# Substitutions in an antibody Fv modelled against a Desulfovibrionaceae Hpt protein

The target was an Hpt protein from Desulfovibrionaceae, or possibly one domain of it.

Target sequence: MNIESLSDELILDTAKSLDRLDGEVEFLREIYGLFLEDGPTRLATISNALDEGDFIKASKAAHSLKGMCGTLNASALMELALELEMACRERNKAEAMRLKNEVERLLDVVVERIAAFMA

Starting Fv, numbered sequentially along each chain: VH: QVQLKQSDAELVKPGASVKISCKASGYNFIYDFMHWVKQKPEQGLDWIGYIFMYKGTTKYNEKFKDKVTLTADKSSSTASMHLNSLTSEDSAVYFCKRRVRVVDYWGQGTTLTVSS VL: DILMTQSHKFMSTSVGDRVSITCKASQDVYNALAWYQQKPGRSPKVLIYSATKRFTGVPDRFTGSGSGTDFTLTISNVQSEDLTDYFCQQSLGLPLTFGVGTKLELK

The two are predicted to dock like this:
């Protein structure tokens, strides 16, 4: 996935999230704060599981990350997490590792976008 | 429990530089924001800027951007504010303020006195 | 910049009274508003966050109300330890901005 070509809305659609929450800015910030703790932790779980060859654990963690991204309207990262989940279910280690690295790069971008909104 | 411990009061001469530190404890520091605020006697509070601990991203209030540099050391859970080219207008109490989700926690303050 | 205005720099009250301190924002800040108490020589302490939510351990005599541009901190049954300074702060936009404070004094 070419991160540089992604629109802002595909990275993190804050406007959609606020509209769904009837403009509750501080509540969205609480949700984003939970993701700052849980998102990176889930990625670490995926990475460790892949290093150990535990594709079931990696797949479950990727599924969880996908769900979190859907809740945030981080659709590009959600799609990458889905691809990673599928590669793990297929036990395709090379593809899973490639996708995990792409997830890591896009997660860093999402984390910084969240931080700018929460600051 | 979130606690912030700032470095001791400083008495410095005009033209010098100073570093004020703020050590965070209580839990994970990396995904938090350290803001800095200036308070002069009998005056309001001025927001200086923040540093986001994750990768050190900073944002500065335009009125302080040439005066202040913010840094962080994740291994020691310490954020620092460097003030350069000090004048008497820089004499104030400086606070670090940690934003945890939607709640702010304040350090005890560091008094800076710039005197000849 | 979002200007935060506390119209009264000083307010006089008596122990046991009910007092309300106001804060106005120059533009909509939704509920991104906090109230702080600051005693002389001490750092500010959070009382209210998200406009209306009382921070843990803050007595229930402190109540935050309002949203958008008009906010109120109400202290019911004022105690002697409450006779100090109160600030509002908006956190919607940068730069973060503060009210000048209201000092609550004994009548």
């Amino acid at each position: 996935m070419n991160i540089e070509s992604l629109s802002d809305e595909l990275i993190l659609d804050t406007a959609k999230s606020l509209d769904r929450l009837d403009g509750e800015v501080e509540f969205l910030r609480e949700i984003y704060g939970l993701f700052l703790e849980d998102g990176p932790t889930r990625l670490a779980t995926i990475s460790n599981a892949l290093d150990e060859g535990d594709f079931i654990k990696a797949s479950k963690a990727a599924h969880s990350l996908k769900g979190m991204c859907g809740t945030l309207n981080a659709s590009a990262l959600m799609e990458l997490a889905l691809e990673l989940e599928m590669a793990c279910r297929e036990r395709n280690k090379a593809e899973a590792m490639r996708l995990k690295n792409e997830v890591e790069r896009l997660l860093d971008v999402v984390v910084e976008r969240i931080a700018a909104f929460m600051a | 429990q979130v606690q912030l411990k700032q470095s001791d009061a400083e008495l410095v001469k005009p033209g010098a530089s100073v570093k004020i530190s703020c050590k965070a404890s209580g839990y994970n520091f990396i995904y938090d924001f350290m803001h800095w605020v200036k308070q002069k006697p009998e005056q309001g509070l001025d927001w200086i800027g923040y540093i986001f601990m994750y990768k050190g991203t900073t944002k500065y209030n335009e009125k302080f951007k040439d005066k202040v540099t913010l840094t962080a050391d994740k291994s020691s859970s310490t954020a620092s504010m460097h003030l350069n080219s000090l004048t008497s207008e820089d004499s104030a109490v400086y606070f670090c303020k940690r934003r945890v989700r939607v709640v702010d926690y304040w350090g005890q303050g560091t008094t800076l006195t710039v005197s000849s | 910049d979002i200007l935060m205005t506390q119209s009264h720099k000083f307010m006089s009250t008596s122990v046991g009274d009910r007092v309300s301190i106001t804060c106005k924002a120059s533009q909509d800040v939704y509920n991104a508003l906090a109230w702080y108490q600051q005693k002389p020589g001490r750092s500010p302490k959070v009382l209210i966050y998200s406009a209306t939510k009382r921070f843990t351990g803050v007595p229930d005599r402190f109540t935050g109300s309002g949203s958008g541009t008009d906010f109120t901190l109400t202290i019911s049954n004022v105690q002697s330890e409450d006779l100090t300074d109160y600030f509002c702060q908006q956190s919607l936009g940068l730069p973060l901005t503060f009210g000048v404070g209201t000092k609550l004094e004994l009548k």

All structures and outcomes were computed rather than measured, so every statement about binding is a prediction from a modelled interface.

## 1. Light Ser50Tyr + Leu92Val

Light Ser50Tyr + Leu92Val ranked far lower than the starting design, which remained the reference, the best design so far. Ser50 in CDR-L2 had hydrogen-bonded to and rested against target Glu26. Leu92 in CDR-L3 had contacted target Val25, with its backbone bonded to target Arg29. The mutant could not be placed reliably on the target. Tyrosine may have been too bulky for the serine site, but the effects of the two substitutions could not be separated.

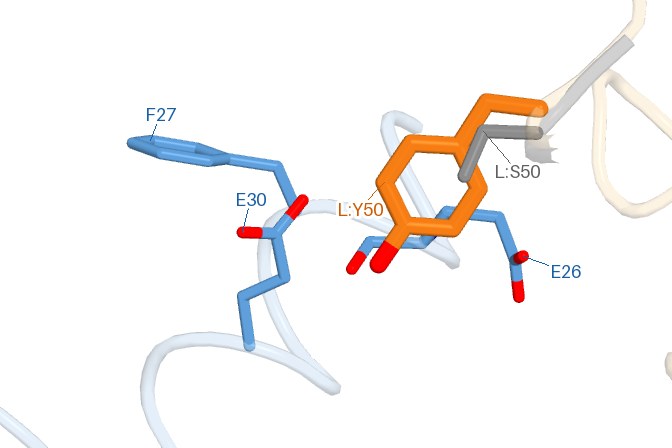
Light Ser50Tyr, overlaid on the earlier design's pose, near target Glu26, Phe27 and Glu30, with the old side chain gray, the new one orange and target residues blue. Only one of the repeated predictions is pictured each time, with dashes for its possible hydrogen bonds; a bond that most other predictions lack is treated as absent in the text.

## 2. Heavy Val100Tyr

Heavy Val100Tyr was predicted to be deleterious and was dropped. Val100 in CDR-H3 had made no sustained contact with the target, and the tyrosine only grazed target Glu37. The larger ring thus added little, although the contacts did not explain why it did harm.

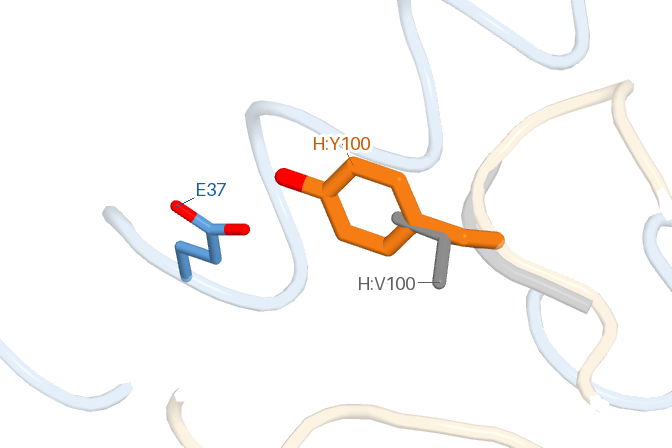
Heavy Val100Tyr near target Glu37.

## 3. Heavy Tyr31Arg

Heavy Tyr31Arg was expected to reduce affinity sharply and was not kept. Tyr31 in CDR-H1 had lain against target Leu36 and Pro40, and with arginine the modelled binding mode became uncertain. These nonpolar residues probably suited a broad aromatic face better than a flexible, charged side chain.

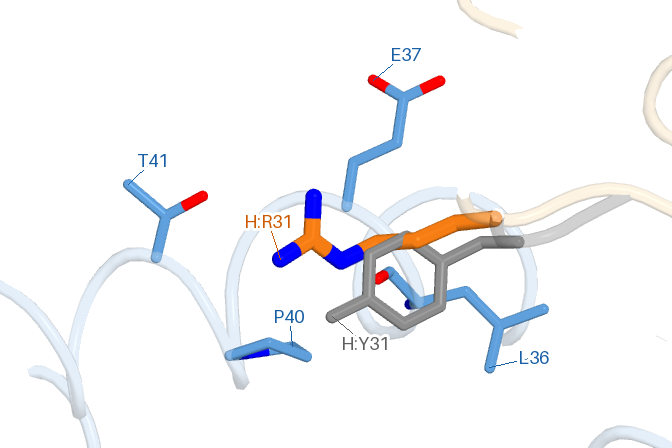
Heavy Tyr31Arg near target Leu36, Glu37, Pro40 and Thr41.

## 4. Light Ser50Arg

Light Ser50Arg was predicted to be severely damaging, leaving the reference unchanged. Arginine could in principle have replaced the serine's hydrogen bond to target Glu26 with a salt bridge, but no dependable complex emerged. Together with the earlier tyrosine mutant, this suggested that the site had little room for a large side chain, even one of complementary charge.

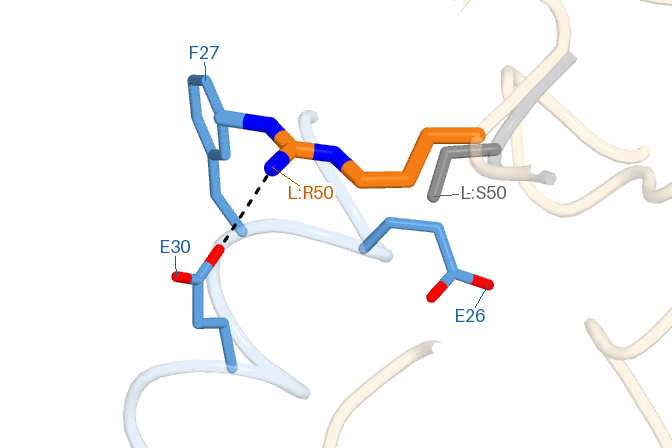
Light Ser50Arg near target Glu26, Phe27 and Glu30.

## 5. Light Ala32Pro

Light Ala32Pro was predicted to be neutral and was not adopted. Ala32 in CDR-L1 had only brushed target Glu26 and Arg29, whereas proline sat against target Val25 and Glu26. However, light Tyr30 lost its contact with Val25, and the hydrogen bonds from light Asn31 and heavy Arg99 to the backbones of target Glu26 and Met118, respectively, disappeared. The gains and losses may have cancelled.

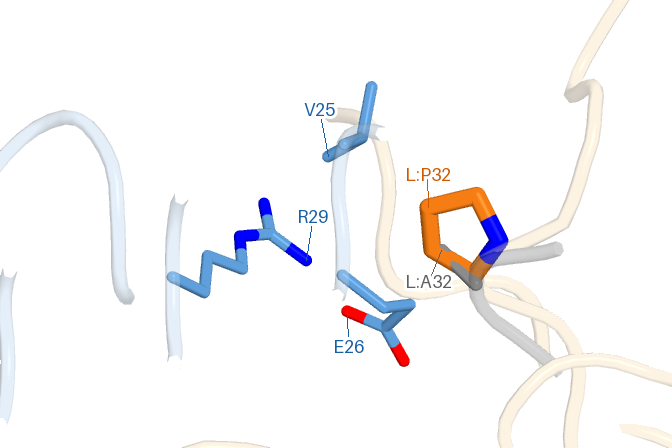
Light Ala32Pro near target Val25, Glu26 and Arg29.

## 6. Heavy Ile30Thr + Phe33Leu

Heavy Ile30Thr + Phe33Leu outperformed the starting design in silico and became the reference. Both positions lay in CDR-H1, but neither isoleucine nor threonine at position 30 engaged the target steadily. Leu33 retained the phenylalanine's contacts with target Ala115, Met118 and Ala119, at the end of a helix. Light Leu94 also reached Ala119, while heavy Arg99 lost its bond to the Met118 backbone. A smaller residue at position 33 may have let the helix end settle closer, though neither substitution could be credited alone.

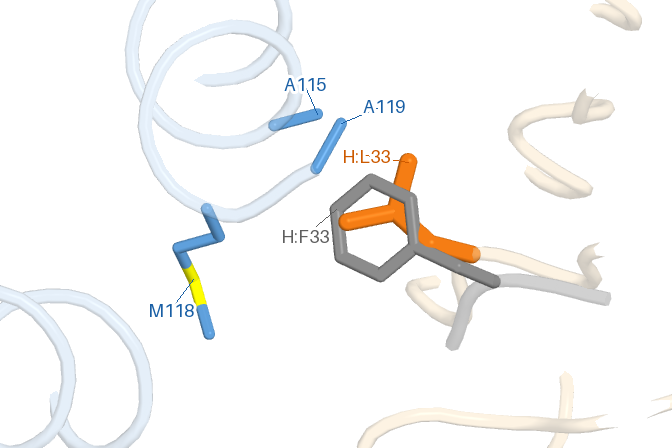
Heavy Phe33Leu near target Ala115, Met118 and Ala119.

## 7. Light Tyr30Arg

Light Tyr30Arg was expected to enhance affinity and was carried into the reference. Like the tyrosine, Arg30 in CDR-L1 leaned on target Val25, but it also formed a hydrogen bond to the backbone of Gly23 in the preceding target loop. The gain plausibly came from combining an aliphatic stem for packing with a hydrogen-bond donor at its tip. Positive charge may also have suited this acidic region, although no salt bridge appeared.

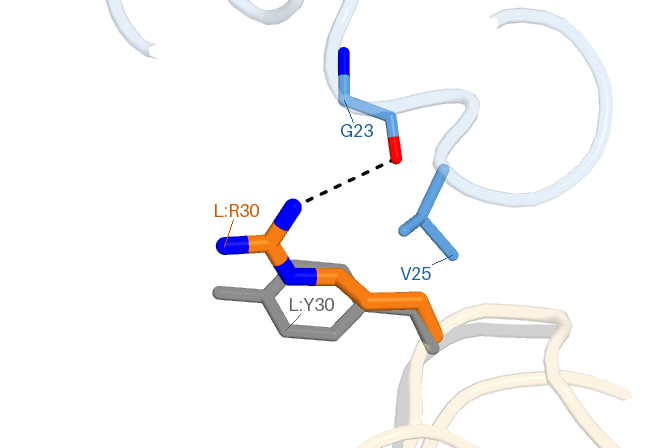
Light Tyr30Arg near target Gly23 and Val25.

## 8. Light Ser50Pro

Light Ser50Pro ranked lower than the reference and was discarded. Proline stayed against target Glu26 but had no hydroxyl to bond with it. Light Tyr49 instead contacted and hydrogen-bonded to that glutamate. The heavy chain's contacts also shifted: Tyr31 gained target Glu37 but lost target Val111, while Leu33 and Arg101 lost target Met118 and Leu34, respectively. The milder penalty than with tyrosine or arginine suggested that position 50 needed small size first and a hydrogen-bond donor second.

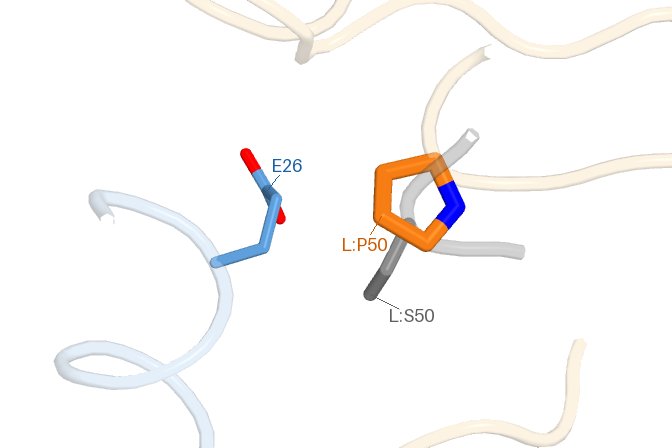
Light Ser50Pro near target Glu26.

## 9. Heavy Leu33Phe + Arg99Leu

Heavy Leu33Phe + Arg99Leu underperformed badly in silico and was set aside. In the reference, Leu33 contacted target Ala115, Met118 and Ala119. Arg99 in CDR-H3 was again bonded to the Met118 backbone, despite lying near the like-charged target Arg29. The mutant's position on the target was unresolved. Because Phe33 had been compatible with the starting complex, the loss of the long, polar Arg99 was the likelier cause, but it was not tested separately.

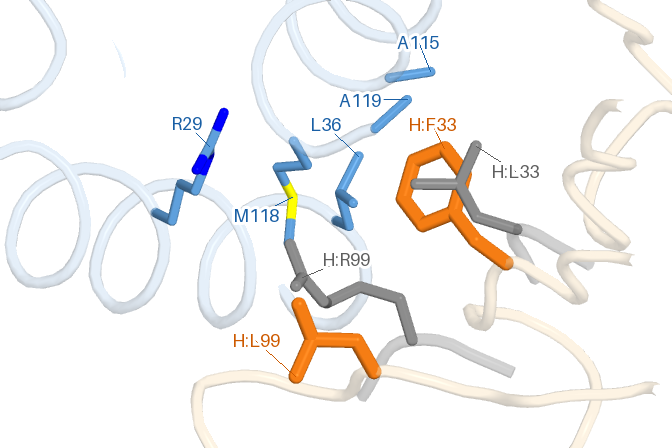
Heavy Leu33Phe + Arg99Leu near target Arg29, Leu36, Ala115, Met118 and Ala119.

## 10. Light Asn31Phe

Light Asn31Phe was predicted to be strongly deleterious, and the asparagine was retained. Asn31 in CDR-L1 had hydrogen-bonded to target Glu24 and to the backbone of target Glu26, against which it also packed. Phenylalanine made no lasting contact. Light Ser91 gained hydrogen bonds to target Glu26 and Arg29, but heavy Tyr31, heavy Val102 and light Arg30 lost their respective contacts with target Leu36, Glu26 and Val25. A bulky nonpolar ring appeared poorly matched to this polar site at the start of a target helix.

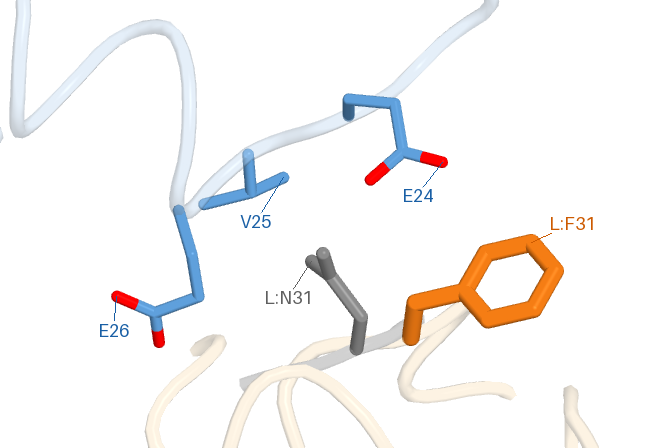
Light Asn31Phe near target Glu24, Val25 and Glu26.

## 11. Heavy Arg101Ile + light Ala32Met

Heavy Arg101Ile + light Ala32Met ranked far below the reference and was not pursued. Arg101 in CDR-H3 had run along target Gly33 and Leu34 and formed a salt bridge with target Glu37, while Ala32 had by now settled against target Glu26. The mutant gave no well-defined complex. Isoleucine could not supply the salt bridge, and methionine may have crowded Glu26, so either substitution or both could have been responsible.

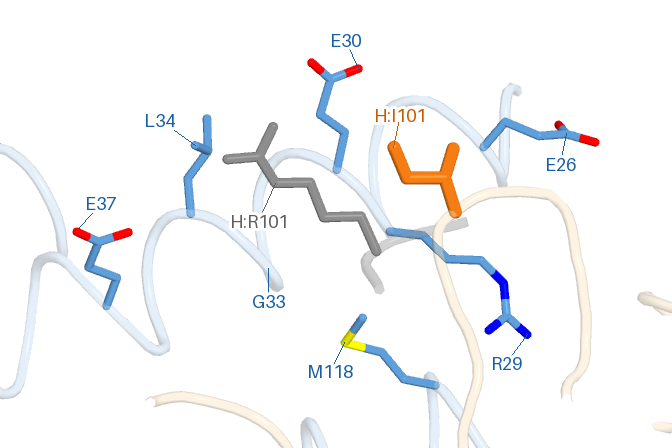
Heavy Arg101Ile near target Glu26, Arg29, Glu30, Gly33, Leu34, Glu37 and Met118.

## 12. Heavy Leu33Asn

Heavy Leu33Asn was predicted to be advantageous, and this mutant became the reference. Where leucine had packed against target Ala115, Met118 and Ala119, asparagine formed hydrogen bonds to the backbones of Ala115 and Ala119. Heavy His35 also bonded to the Ala119 backbone, and light Lys53 recovered a salt bridge with target Glu30 seen in the starting design. Heavy Tyr50 lost its packing against Ala119. Backbone carbonyls at the end of a helix lack their usual partners, which probably explained why a small amide suited a site lined with nonpolar side chains.

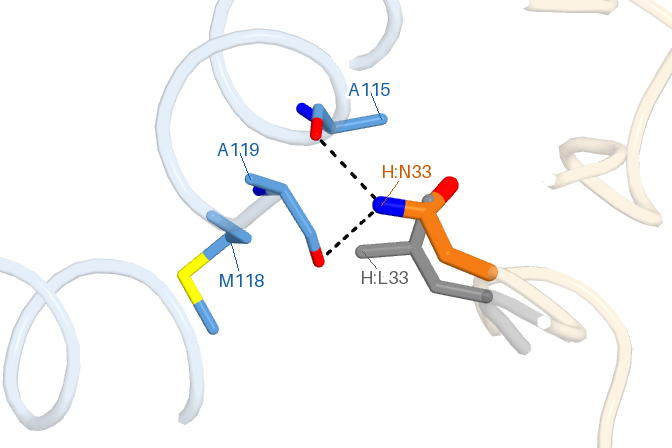
Heavy Leu33Asn near target Ala115, Met118 and Ala119.

## 13. Heavy Tyr31Asp + Arg101Lys

Heavy Tyr31Asp + Arg101Lys was expected to reduce affinity greatly and was rejected. Tyr31 had covered target Leu36, Pro40 and Val111, whereas aspartate scarcely reached Leu36. Lys101 kept the positive charge but lost the salt bridge to target Glu37 and only skimmed target Leu34. Heavy Tyr54 also lost its packing against target Asp108, and light Arg30 its bond to the target Gly23 backbone. Both replacements seemed too short to maintain the original contacts, but their shares of the penalty were unknown.

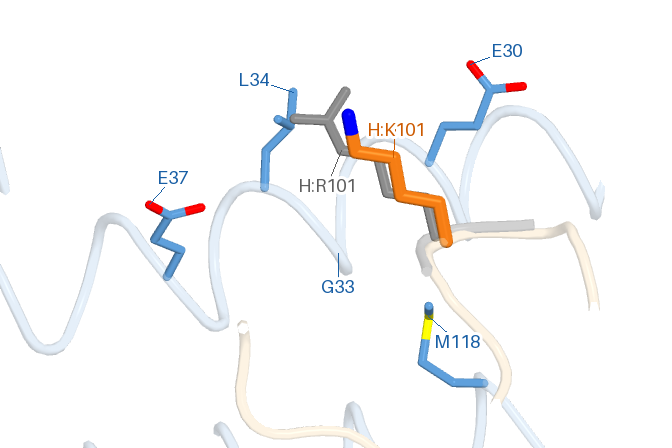
Heavy Arg101Lys near target Glu30, Gly33, Leu34, Glu37 and Met118.

## 14. Heavy Tyr31Glu + Tyr50Trp

Heavy Tyr31Glu + Tyr50Trp ranked much lower, so the reference stood. Glutamate replaced the ring that had covered target Leu36, Pro40 and Val111. Tryptophan enlarged a CDR-H2 residue that had made only marginal contact with target Ala115, Ala116 and Ala119. No binding mode could be assigned with confidence. The result fitted the other charged replacements at heavy position 31, although the tryptophan may have contributed.

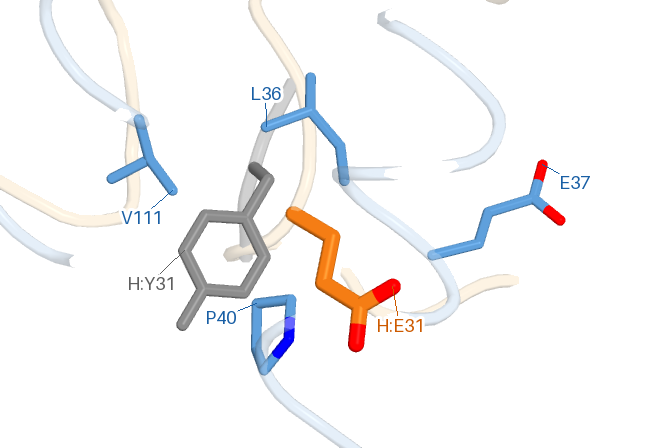
Heavy Tyr31Glu, overlaid on the earlier design's pose, near target Leu36, Glu37, Pro40 and Val111.

## 15. Heavy Arg99Tyr

Heavy Arg99Tyr underperformed the reference in silico and was not retained. By this stage, the only notable interaction of Arg99 was its proximity to the like-charged target Arg29. Tyrosine removed that apparent repulsion and hydrogen-bonded to target Glu26. Light Ser91 gained bonds to Glu26 and Arg29, and heavy Tyr50 regained target Ala119, but light Ser50 lost its bond to Glu26. That loss, or the removal of a positive charge near the glutamate, may have outweighed the gains. The contacts alone did not settle the cause.

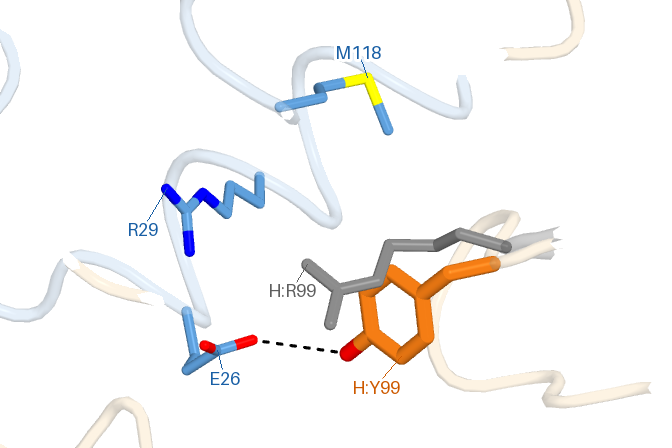
Heavy Arg99Tyr near target Glu26, Arg29 and Met118.

## 16. Light Asn31Asp

Light Asn31Asp was predicted to be tolerated, ranking about level with the reference, and was not carried forward. Aspartate remained against target Glu26 and exchanged the asparagine's hydrogen bond to target Glu24 for one to the Glu26 backbone. Light Ser91 gained a bond to target Arg29, while light Leu94 lost contact with target Ala119. Given the phenylalanine result, compact size and hydrogen bonding seemed to matter more here than a neutral charge.

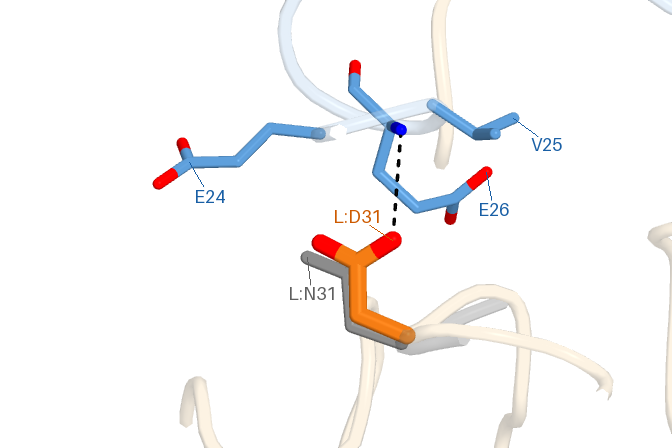
Light Asn31Asp near target Glu24, Val25 and Glu26.

## Final design and target preferences

The best design overall was mutant 12, which carried heavy Ile30Thr + Phe33Asn and light Tyr30Arg. It ranked far higher than the starting design, and its interface was modelled with confidence.

Final Fv: VH: QVQLKQSDAELVKPGASVKISCKASGYNFTYDNMHWVKQKPEQGLDWIGYIFMYKGTTKYNEKFKDKVTLTADKSSSTASMHLNSLTSEDSAVYFCKRRVRVVDYWGQGTTLTVSS VL: DILMTQSHKFMSTSVGDRVSITCKASQDVRNALAWYQQKPGRSPKVLIYSATKRFTGVPDRFTGSGSGTDFTLTISNVQSEDLTDYFCQQSLGLPLTFGVGTKLELK

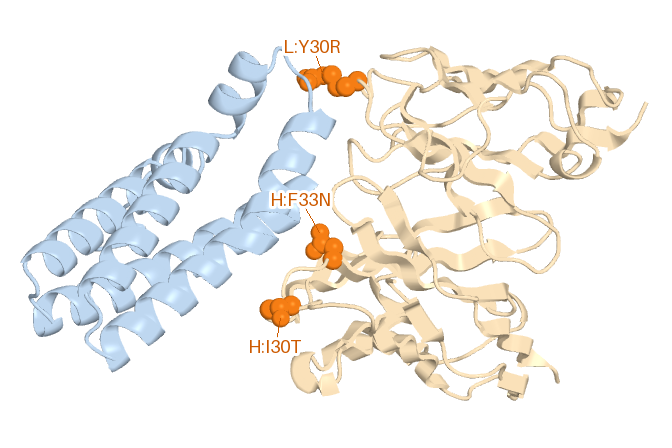
The whole final complex, with the target pale blue, the binder pale orange and the side chains that differ from the start as orange spheres.

On the heavy chain, the predictions favored a small polar residue, Asn33, bonding alongside His35 to the exposed backbone at the target's final helix end. They also favored the aromatic Tyr31 over target Leu36, Pro40 and Val111. Arg101 spanned target Leu34 and Glu37, although it was only ever replaced alongside another residue. Arg99 was preferred to tyrosine despite the nearby like charge.

On the light chain, the predictions favored a long donor, Arg30, reaching past target Val25 to the Gly23 backbone. Around target Glu24 and Glu26 they favored compact hydrogen-bonding residues: asparagine or aspartate at position 31 and serine at position 50.

Other contacts supported the final interface but were never varied. Heavy Phe52 rested on target Val111, Glu112 and Ala115, heavy Tyr54 and Lys55 engaged target Asp108, and heavy Thr57 bonded to Glu112. Heavy Val102 and light Lys53 both met target Glu30.

The predictions argued against bulky residues at light positions 31 and 50, proline at light 50, charged residues at heavy 31 and tyrosine at heavy 100. Overall, they favored donors directed at the target's free backbone groups, with the aromatic packing on Leu36 and Pro40 preserved and the space around Glu26 left uncrowded.